The target is the DNA N-6-adenine-methyltransferase of Haemophilus phage HP1.

Target sequence: MMTKSNTKKSDKDLWATPWWVFHYAEQYFNIKFDLDTCAMEHNTKVKNFITPEQNTLTADWQGRYCWMNPPYSNPLPFVLRAISQSVLHNKTVVMLLNVDGSTKWFDMCVRNAKEIVYITNSRIPFINNETGEETDQNNKPQMLVLFEPKAPYGSLKSSYVSLHEMKEKGMLQ

Starting nanobody, numbered sequentially along the chain: QLQLQESGPGLVKPSETLSLTCTVSGGSISDDPYIWGWIRQPPGKGLEWIGHIYLIEYAFYEPSLENRVTISVDTSKNQFSLKLSSVTAADTAVYYCARYDRKRRSLHRGQGTLVTVSS

Co-folded model of the target and the binder:
């Protein structure tokens, strides 16, 4: 029997995205997502999803417009997966990631994404997968990263949305 | 000019491991905007992706082959390789190494090498 360290920086791998973040992304990018690449049945944003046991790094992505909120402890392989699914398999992928400008995976996003939308003036209150409750404790800002198959390399568009505006727009129906 | 040259045995016995090397000249395998991969074409069929490797160490494989395939890089020789284990006659194909240039959105592949799995 293993002893789990369930208190450290990797606990963010257990958090779910609020629905209004997902809805904002669909509205802003004018996309209807057909695959959630990193989800469990109880927290998936899309009926068609890939679980941690199925492993999005190895599983077949059976979708064209993919949502990806990956584990944050080691984002690089997920960023590379998204890029290669986009350019080699003709998929549009929107990732939700922390902003951490000194990392290799952030550099890969900047070089390969069509657009990055930075969330300003507060941080996303992620949802605890076990309790279903939002937290207002998040140590890093987030961004939405768009990978498209035909996006020119190195021609990133940077955009900004306040968290308040994101929530307002994402809650409108 | 970029050149990709496949090398390795043209005949492999069933259940053994198919092993190919791609030698790259006219470019560096460690450069960032490139994805390096292997494609095959079985007799009378279309091209099939086998897998690719990104940033020297991050390999992604066709799901049906995932348990049998390894792609690796030797930067000192400017080469990358394919190993496909437990081969059967279904693995008979022309094998191509390839580079996808993310910056130019172009694929450059080698001339290909026929590998036959004799039953």
């Amino acid at each position: 029997m293993m002893t789990k360290s369930n208190t450290k920086k990797s606990d963010k791998d257990l958090w779910a995205t609020p629905w209004w973040v997902f809805h904002y992304a669909e509205q802003y990018f004018n996309i209807k997502f057909d695959l959630d690449t990193c989800a469990m049945e109880h927290n998936t944003k899309v009926k068609n999803f890939i679980t941690p046991e199925q492993n999005t790094l190895t599983a077949d992505w059976q979708g064209r417009y993919c949502w990806m909120n990956p584990p944050y402890s080691n984002p690089l392989p997920f960023v590379l997966r998204a890029i290669s699914q986009s350019v080699l398999h003709n998929k549009t992928v929107v990732m939700l990631l922390n902003v951490d400008g000194s990392t290799k995976w952030f550099d890969m996003c900047v070089r390969n994404a069509k657009e990055i939308v930075y969330i300003t003036n507060s941080r996303i209150p992620f949802i605890n997968n076990e309790t279903g409750e939002e937290t207002d404790q998040n140590n890093k800002p987030q961004m939405l990263v768009l990978f498209e198959p035909k996006a020119p390399y190195g021609s990133l568009k940077s955009s900004y949305v306040s968290l308040h505006e994101m929530k307002e727009k994402g809650m409108l129906q | 000019q970029l050149q990709l040259q496949e090398s390795g045995p043209g005949l492999v016995k069933p259940s053994e491991t198919l092993s190919l090397t791609c030698t790259v000249s006219g470019g560096s395998i460690s450069d960032d905007p490139y994805i390096w991969g292997w494609i095959r074409q079985p007799p009378g069929k279309g091209l099939e992706w086998i897998g690719h490797i990104y940033l020297i160490e991050y390999a992604f494989y066709e799901p049906s082959l995932e348990n049998r395939v390894t792609i690796s890089v030797d930067t000192s020789k400017n080469q990358f390789s394919l190993k496909l284990s437990s081969v059967t006659a279904a693995d008979t194909a022309v094998y191509y190494c390839a580079r996808y240039d993310r910056k130019r959105r172009s694929l450059h592949r080698g001339q290909g090498t026929l590998v036959t799995v004799s039953s």

All structures and binding effects described here are computed predictions rather than measurements.

## Round 1: I35W and L55Y

The starting nanobody is the first reference, the design against which a variant is judged. Its Ile35, in CDR1, touches target Leu88, and its Leu55, in CDR2, lies against target Leu80 and Lys104. Enlarging both is predicted to impair binding, so neither substitution is kept. Trp35 additionally reaches target Ile83, Ser84 and Val87, and Tyr55 adds Met108, but binder His52 loses its packing against target Ser84 and Leu88. The new rings may gain contacts at a neighbor's expense.

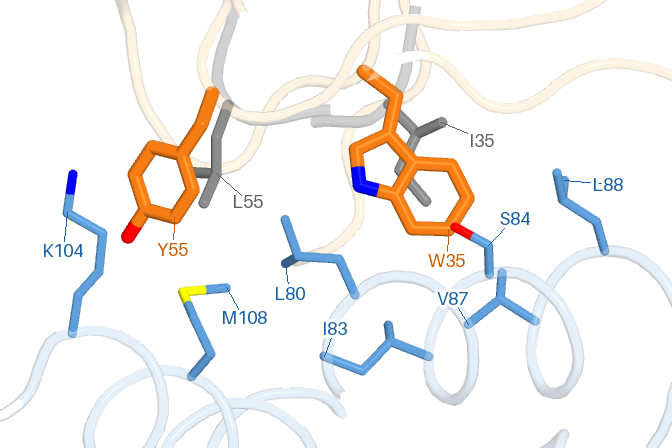
I35W and L55Y, with old side chains in gray, new ones in orange, and target residues including Leu80 and Leu88 in blue. Only one of the repeated predictions is pictured each time, with dashes for its possible hydrogen bonds; the description keeps to bonds found in a majority of the models.

## Round 2: L55I and R102Y

Binder Leu55, beside target Leu80 and Lys104, becomes isoleucine. In CDR3, tyrosine replaces Arg102, which hydrogen-bonds to target Asn112 and rests on Tyr153. Predicted affinity is far lower, and the reference stands. The variant cannot be placed reliably on the target, so there are no contacts to explain the loss.

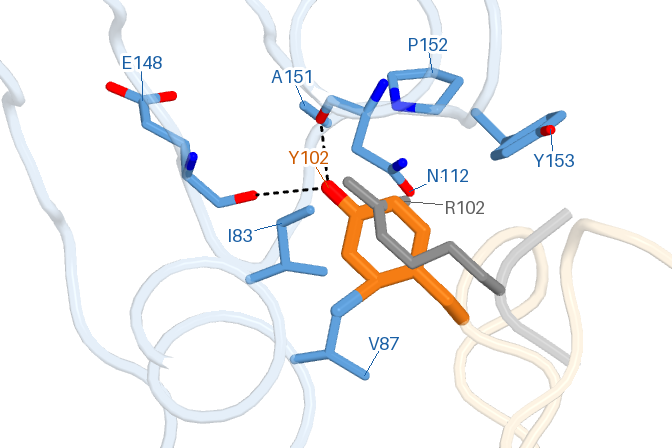
R102Y near target Val87, Asn112 and Tyr153.

## Round 3: P33M and R102Y

Binder Pro33 and Arg102 both touch target Tyr153, with the arginine also bonding to Asn112. Replacing them leaves predicted binding about the same, and the reference is retained. The nanobody shifts, however: Met33 meets target Lys104 and Met108, while Tyr102 lies against Leu80, Ile83 and Met108. Binder Asp32 gains a salt bridge to target Lys104, and binder His52 loses its hydrogen bond to target Ser84. Gains and losses plausibly cancel.

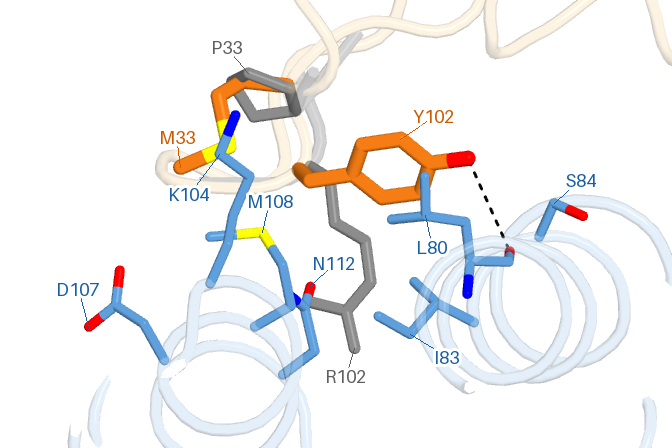
P33M and R102Y near target Leu80, Lys104 and Met108, with the old binder overlaid on the new pose.

## Round 4: H52F and K103E

Binder His52 sits against target Ser84 and Leu88, hydrogen-bonding to the serine, while binder Lys103 leans on target Tyr153. With phenylalanine and glutamate in their places, the nanobody is predicted to bind much worse and is set aside. No dependable pose emerges. Phenylalanine cannot make the histidine's hydrogen bond, but the charge reversal at 103 could matter as much.

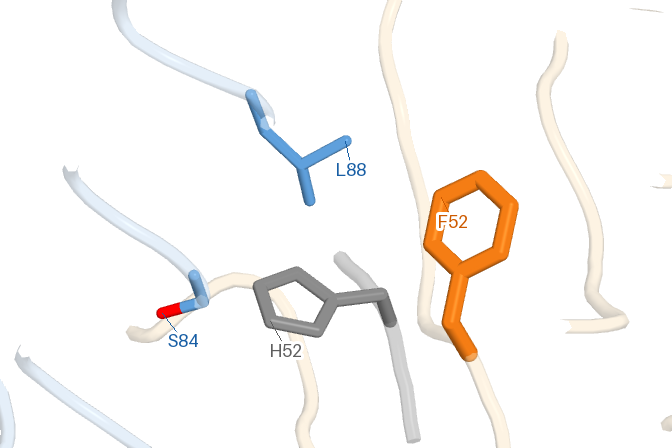
H52F beside target Ser84 and Leu88.

## Round 5: Y58V and Y100A

Two binder tyrosines shrink: Tyr58, which covers target Leu76, Pro77 and Leu80, and Tyr100, which covers target Val87 and Leu88. The pair is predicted to diminish binding slightly and is dropped. Val58 reaches only Leu80, and Ala100 just grazes its former partners. Less buried hydrophobic surface is the likely cost, though neither ring appears indispensable.

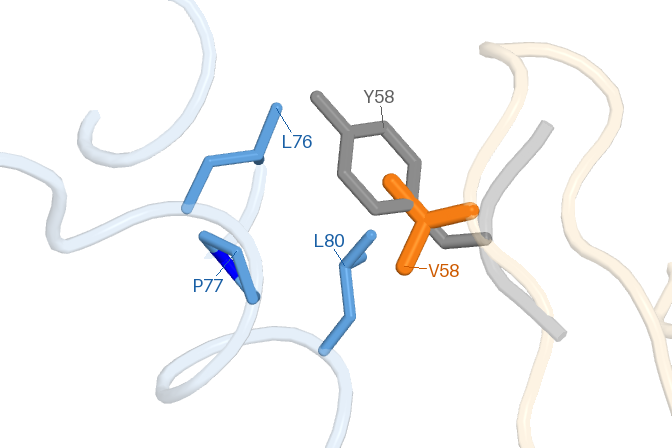
Y58V beside target Leu76, Pro77 and Leu80.

## Round 6: Y58L and F60W

Leucine replaces binder Tyr58 over target Leu76, Pro77 and Leu80, and tryptophan replaces binder Phe60 against target Leu80 and Arg81. Predicted affinity is much lower, so the reference stays. The modelled arrangement is too uncertain to interpret. Tryptophan may be too bulky at 60, but its effect is not isolated.

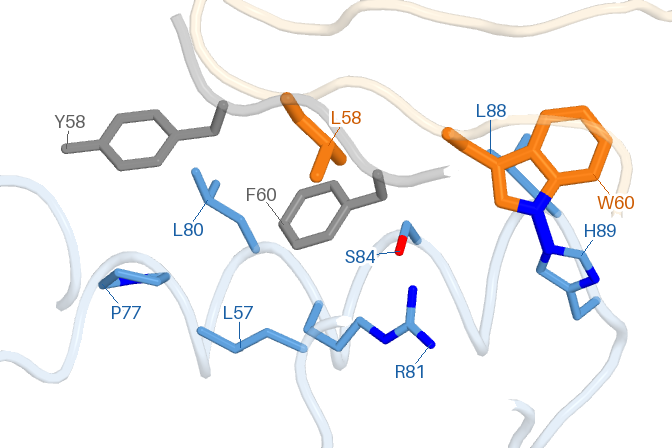
Y58L and F60W near target Pro77, Leu80 and Arg81.

## Round 7: L55R and Y58M

Binder Leu55 and Tyr58 share target Leu80, the first also touching Lys104 and the second Leu76 and Pro77. These substitutions are predicted to impair binding severely and are discarded. No convincing complex is modelled. One possibility is that arginine at 55 brings an unwelcome positive charge close to target Lys104.

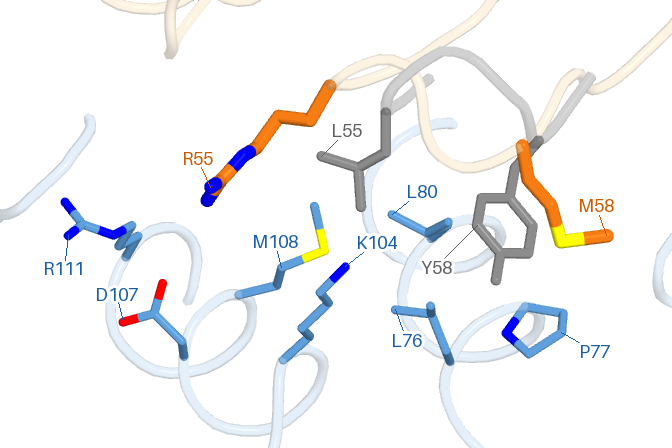
L55R and Y58M near target Pro77, Leu80 and Lys104.

## Round 8: R102L and K103Y

CDR3 gives up two positive residues that touch target Tyr153, including the arginine bonded to target Asn112. The variant is predicted to bind worse and is not kept. In a shifted pose, Leu102 meets target Ile83 and Met108, and Tyr103 meets Asp107, Met108 and Arg111. These contacts apparently fail to repay lost packing on target Leu88 and the lost bond from binder His52 to target Ser84.

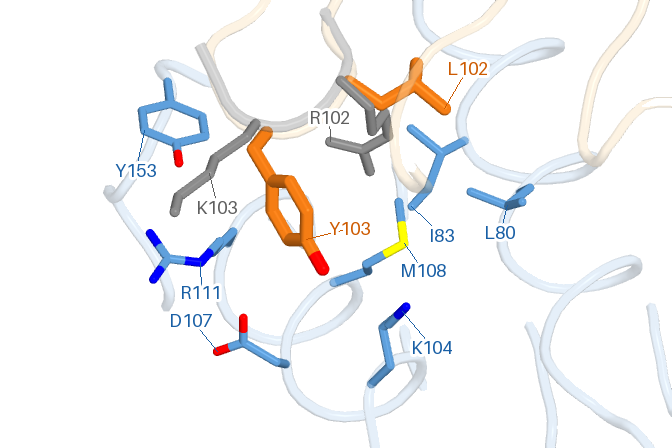
R102L and K103Y near target Ile83, Met108 and Arg111, with the old binder overlaid on the new pose.

## Round 9: H52W and R102M

Both substitutions replace hydrogen-bonding binder residues: His52 pairs with target Ser84, and Arg102 with target Asn112. Together they are predicted to diminish binding greatly, leaving the reference in place. The nanobody docks differently, with Trp52 on target Leu80 and Met102 against Met108, Arg111 and Asn112. Alongside round 4, this suggests that larger rings suit the histidine's site poorly.

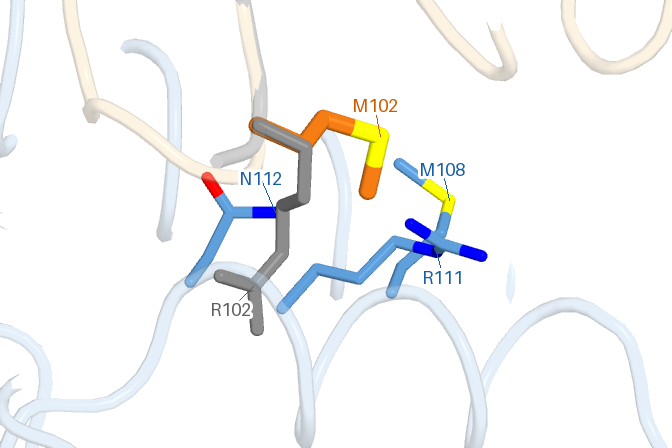
R102M near target Met108, Arg111 and Asn112, with the old binder overlaid on the new pose.

## Round 10: Y54M and Y58M

Methionine replaces binder Tyr54, which touches target Leu80, Ile83 and Met108, and binder Tyr58, which touches target Leu76, Pro77 and Leu80. Predicted affinity is higher, and this variant becomes the reference. Met54 keeps Leu80 and Ile83, while Met58 keeps Pro77 and Leu80. No added contact explains the gain, though flexible side chains may settle more easily against this hydrophobic helix. Since Y58M is tolerated here, L55R becomes the likelier culprit in round 7.

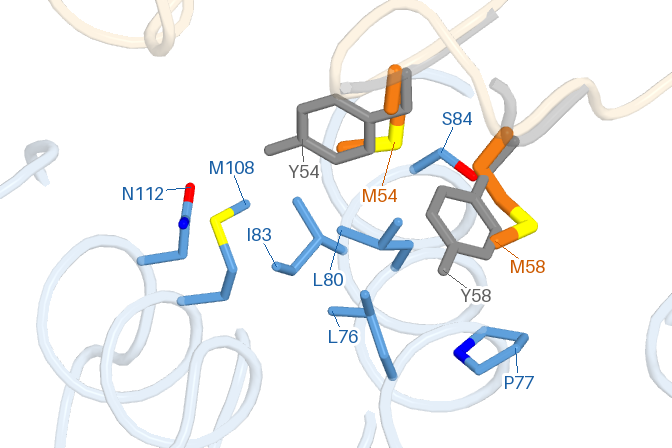
Y54M and Y58M near target Pro77, Leu80 and Ile83.

## Round 11: R102L and R105N

Binder Arg102 contacts target Asn112 and Tyr153, and binder Arg105 hydrogen-bonds to the backbone of target Lys150. Exchanging both is predicted to improve binding slightly, and the pair is carried forward. Leu102 nestles among target Ile83, Val87 and Tyr153, while Asn105 bonds to the backbone of target Ala151. Leucine probably suits those largely nonpolar surroundings, and asparagine preserves a polar link to the loop.

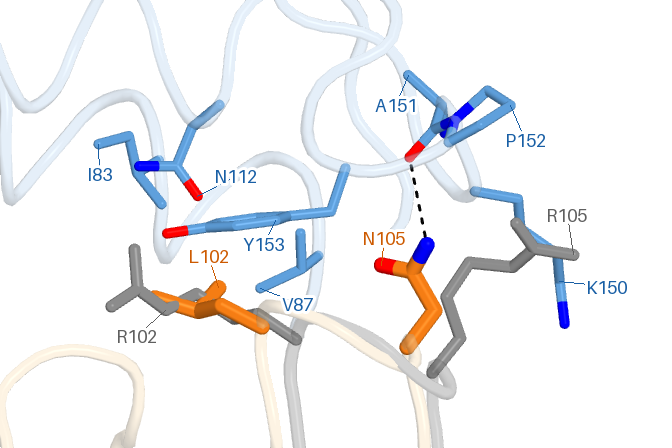
R102L and R105N near target Val87, Ala151 and Tyr153.

## Round 12: M54I and M58Y

Binder Met54, on target Leu80 and Ile83, becomes isoleucine, and binder Met58, on target Pro77 and Leu80, returns to tyrosine. The combination is predicted to boost binding a little and becomes the reference. Ile54 touches only Leu80, while Tyr58 regains target Leu76. Binder Leu55 and Phe60 also pick up target Met108 and Leu57, respectively. A compact residue at 54 may let its neighbors fit more closely.

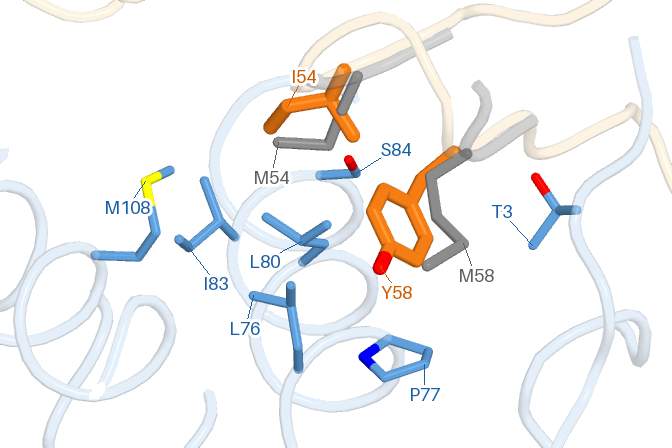
M54I and M58Y near target Leu76, Leu80 and Ile83.

## Round 13: L55A and E57N

Binder Leu55 now spans target Leu76, Leu80, Lys104 and Met108, whereas binder Glu57 has no lasting partner. With alanine and asparagine there, predicted affinity is lower, so the reference holds. Ala55 retains only Leu80, and Asn57 stays unengaged. Losing the leucine's hydrophobic reach is the most likely cause.

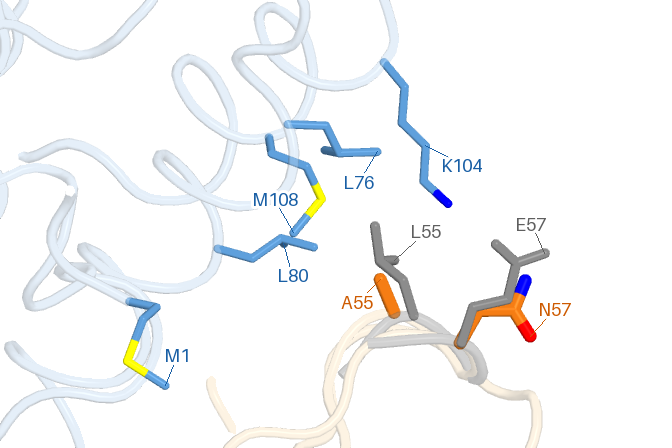
L55A and E57N, shown with target Leu76, Leu80, Lys104 and Met108.

## Round 14: I56Y and E57Y

Neither Ile56 nor Glu57 of the binder consistently touches the target. The double tyrosine variant is predicted to bind worse and is dropped. Neither ring finds a steady partner. The effect may be indirect, since binder Leu55 loses target Met108 and binder Trp49 loses target His89.

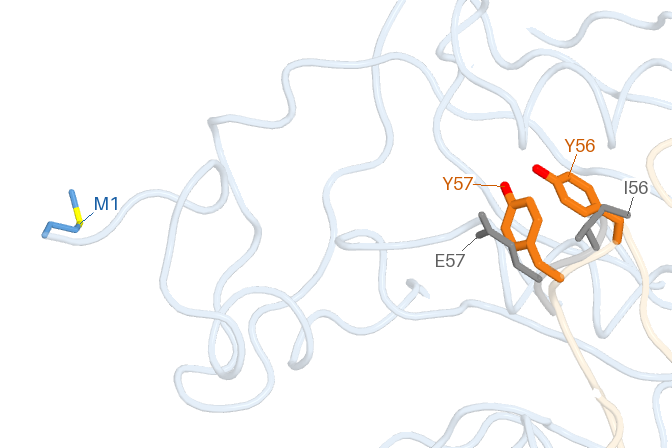
I56Y and E57Y, shown with target Met1.

## Round 15: Y58T and F60I

Smaller, branched residues replace binder Tyr58, on target Leu76, Pro77 and Leu80, and binder Phe60, on target Leu57, Leu80 and Arg81. This is predicted to impair binding sharply, and neither is kept. The nanobody's placement becomes uncertain. Removing both rings may leave too little cover around target Leu80.

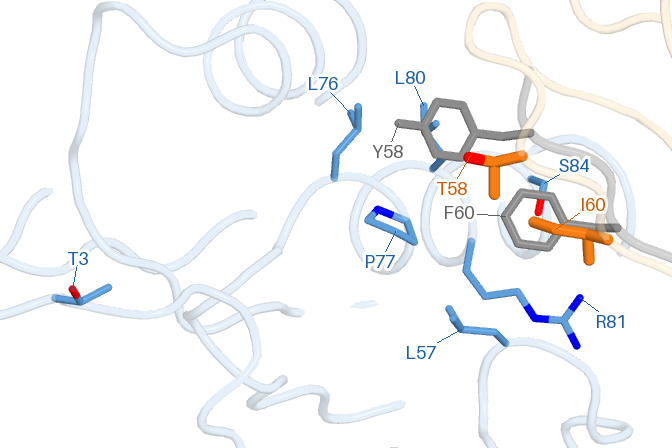
Y58T and F60I near target Pro77, Leu80 and Arg81.

## Round 16: Y100L and K103M

Binder Tyr100 lies over target Val87 and Leu88, and binder Lys103 against target Tyr153. Predicted affinity is far lower after these substitutions, and the reference remains. The pose moves: Leu100 keeps only Val87, Met103 turns toward target Arg111, and binder Ile35, Trp49 and His52 all leave target Leu88. Because the pair containing Y100A cost little, K103M may contribute more, although the backgrounds differ.

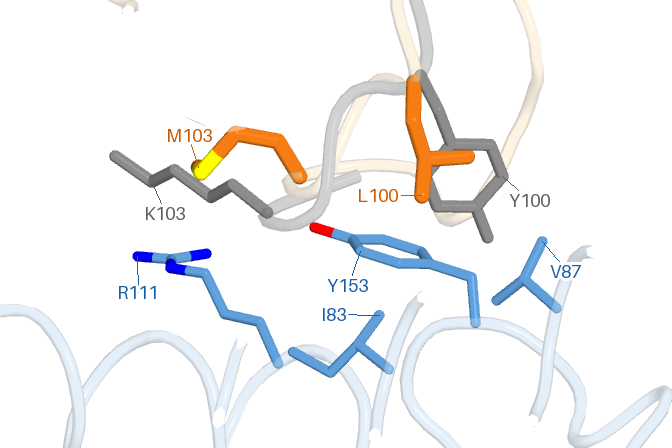
Y100L and K103M near target Val87, Arg111 and Tyr153, with the old binder overlaid on the new pose.

## Round 17: E57D and K103R

Both substitutions preserve charge, at binder Glu57, which lacks a stable contact, and Lys103, which touches target Tyr153. Predicted binding is essentially unchanged, so the reference is kept. Asp57 remains free, Arg103 stays on Tyr153, and binder Asn105 adds a bond to the backbone of target Lys150. The replacements seem to do much the same jobs.

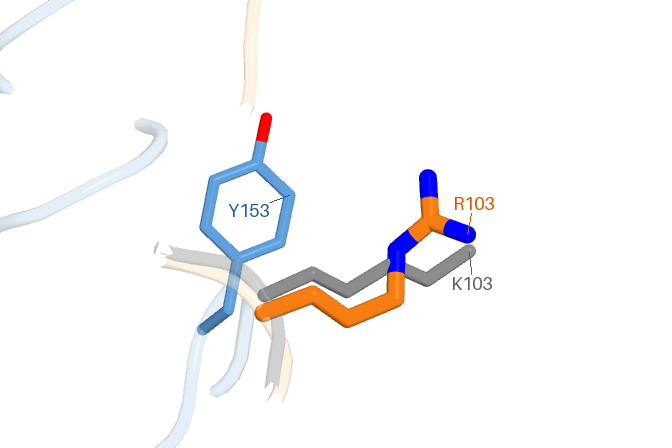
K103R beside target Tyr153.

## Round 18: K103R and N105G

Binder Lys103, on target Tyr153, again becomes arginine. Glycine replaces binder Asn105, which touches target Lys150 and bonds to the Ala151 backbone. The variant is predicted to bind about equally well and is not adopted. Gly105 loses those contacts, while Arg103 gains a hydrogen bond to Tyr153 but approaches the like-charged target Arg111. These effects may balance, or position 105 may simply contribute little.

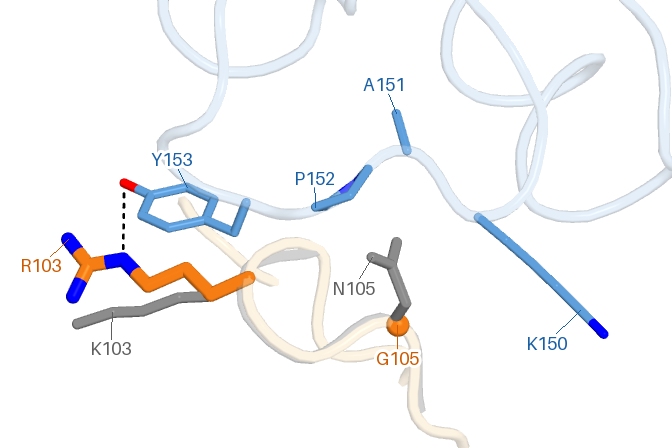
K103R and N105G near target Lys150, Ala151 and Tyr153.

## Round 19: I56L and L107D

Binder Ile56, in CDR2, and Leu107, in CDR3, make no persistent contact with the target. Substituting them is predicted to diminish binding greatly, and the pair is rejected. Neither new residue engages the target, yet the pose shifts and binder Ile35 leaves target Leu88. Direct contacts do not explain this; aspartate might disturb how CDR3 folds against the nanobody.

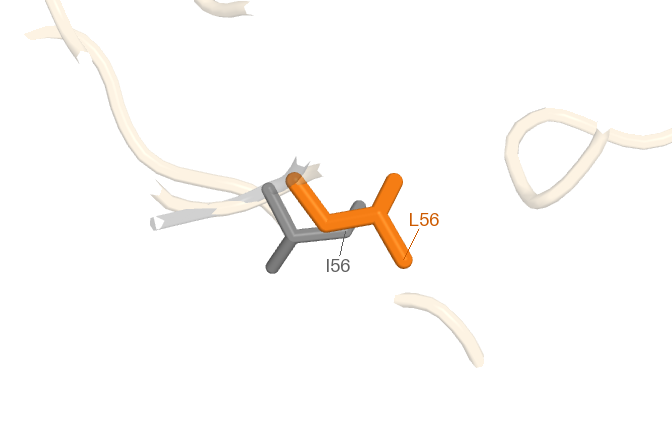
I56L, with no target residue near enough to be drawn.

## The final design and what the target favors

The highest-ranked variant is the reference from round 12. It differs from the start by Y54I, R102L and R105N and is predicted to bind far better, with a confidently modelled interface.

Final sequence: QLQLQESGPGLVKPSETLSLTCTVSGGSISDDPYIWGWIRQPPGKGLEWIGHIILIEYAFYEPSLENRVTISVDTSKNQFSLKLSSVTAADTAVYYCARYDLKRNSLHRGQGTLVTVSS

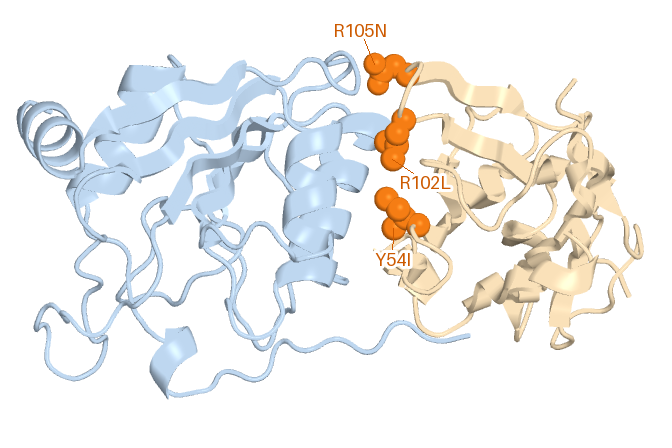
The final complex, with the target in pale blue, the binder in pale orange and side chains that differ from the start as orange spheres.

The predictions favor hydrophobic cover along the target helix bearing Leu80 and Leu88, although paired substitutions make each positional preference an inference. Around target Leu80, the binder does best with an aliphatic residue such as isoleucine at 54, leucine at 55, tyrosine or methionine at 58, and phenylalanine at 60. Binder Ile35, Trp49, His52 and Tyr100 surround target Leu88, with the histidine also hydrogen-bonding to target Ser84.

Near target Tyr153, the favored binder residues are leucine at 102 and lysine or arginine at 103. Position 105 appears more forgiving, with asparagine offering a bond to the target backbone.

The predictions argue against larger rings at binder positions 35 and 52, replacing Leu55 or Phe60, and removing the positive charge at 103. They also counsel care at 56, 57 and 107, where substitutions can lower predicted affinity without making any steady contact with the target.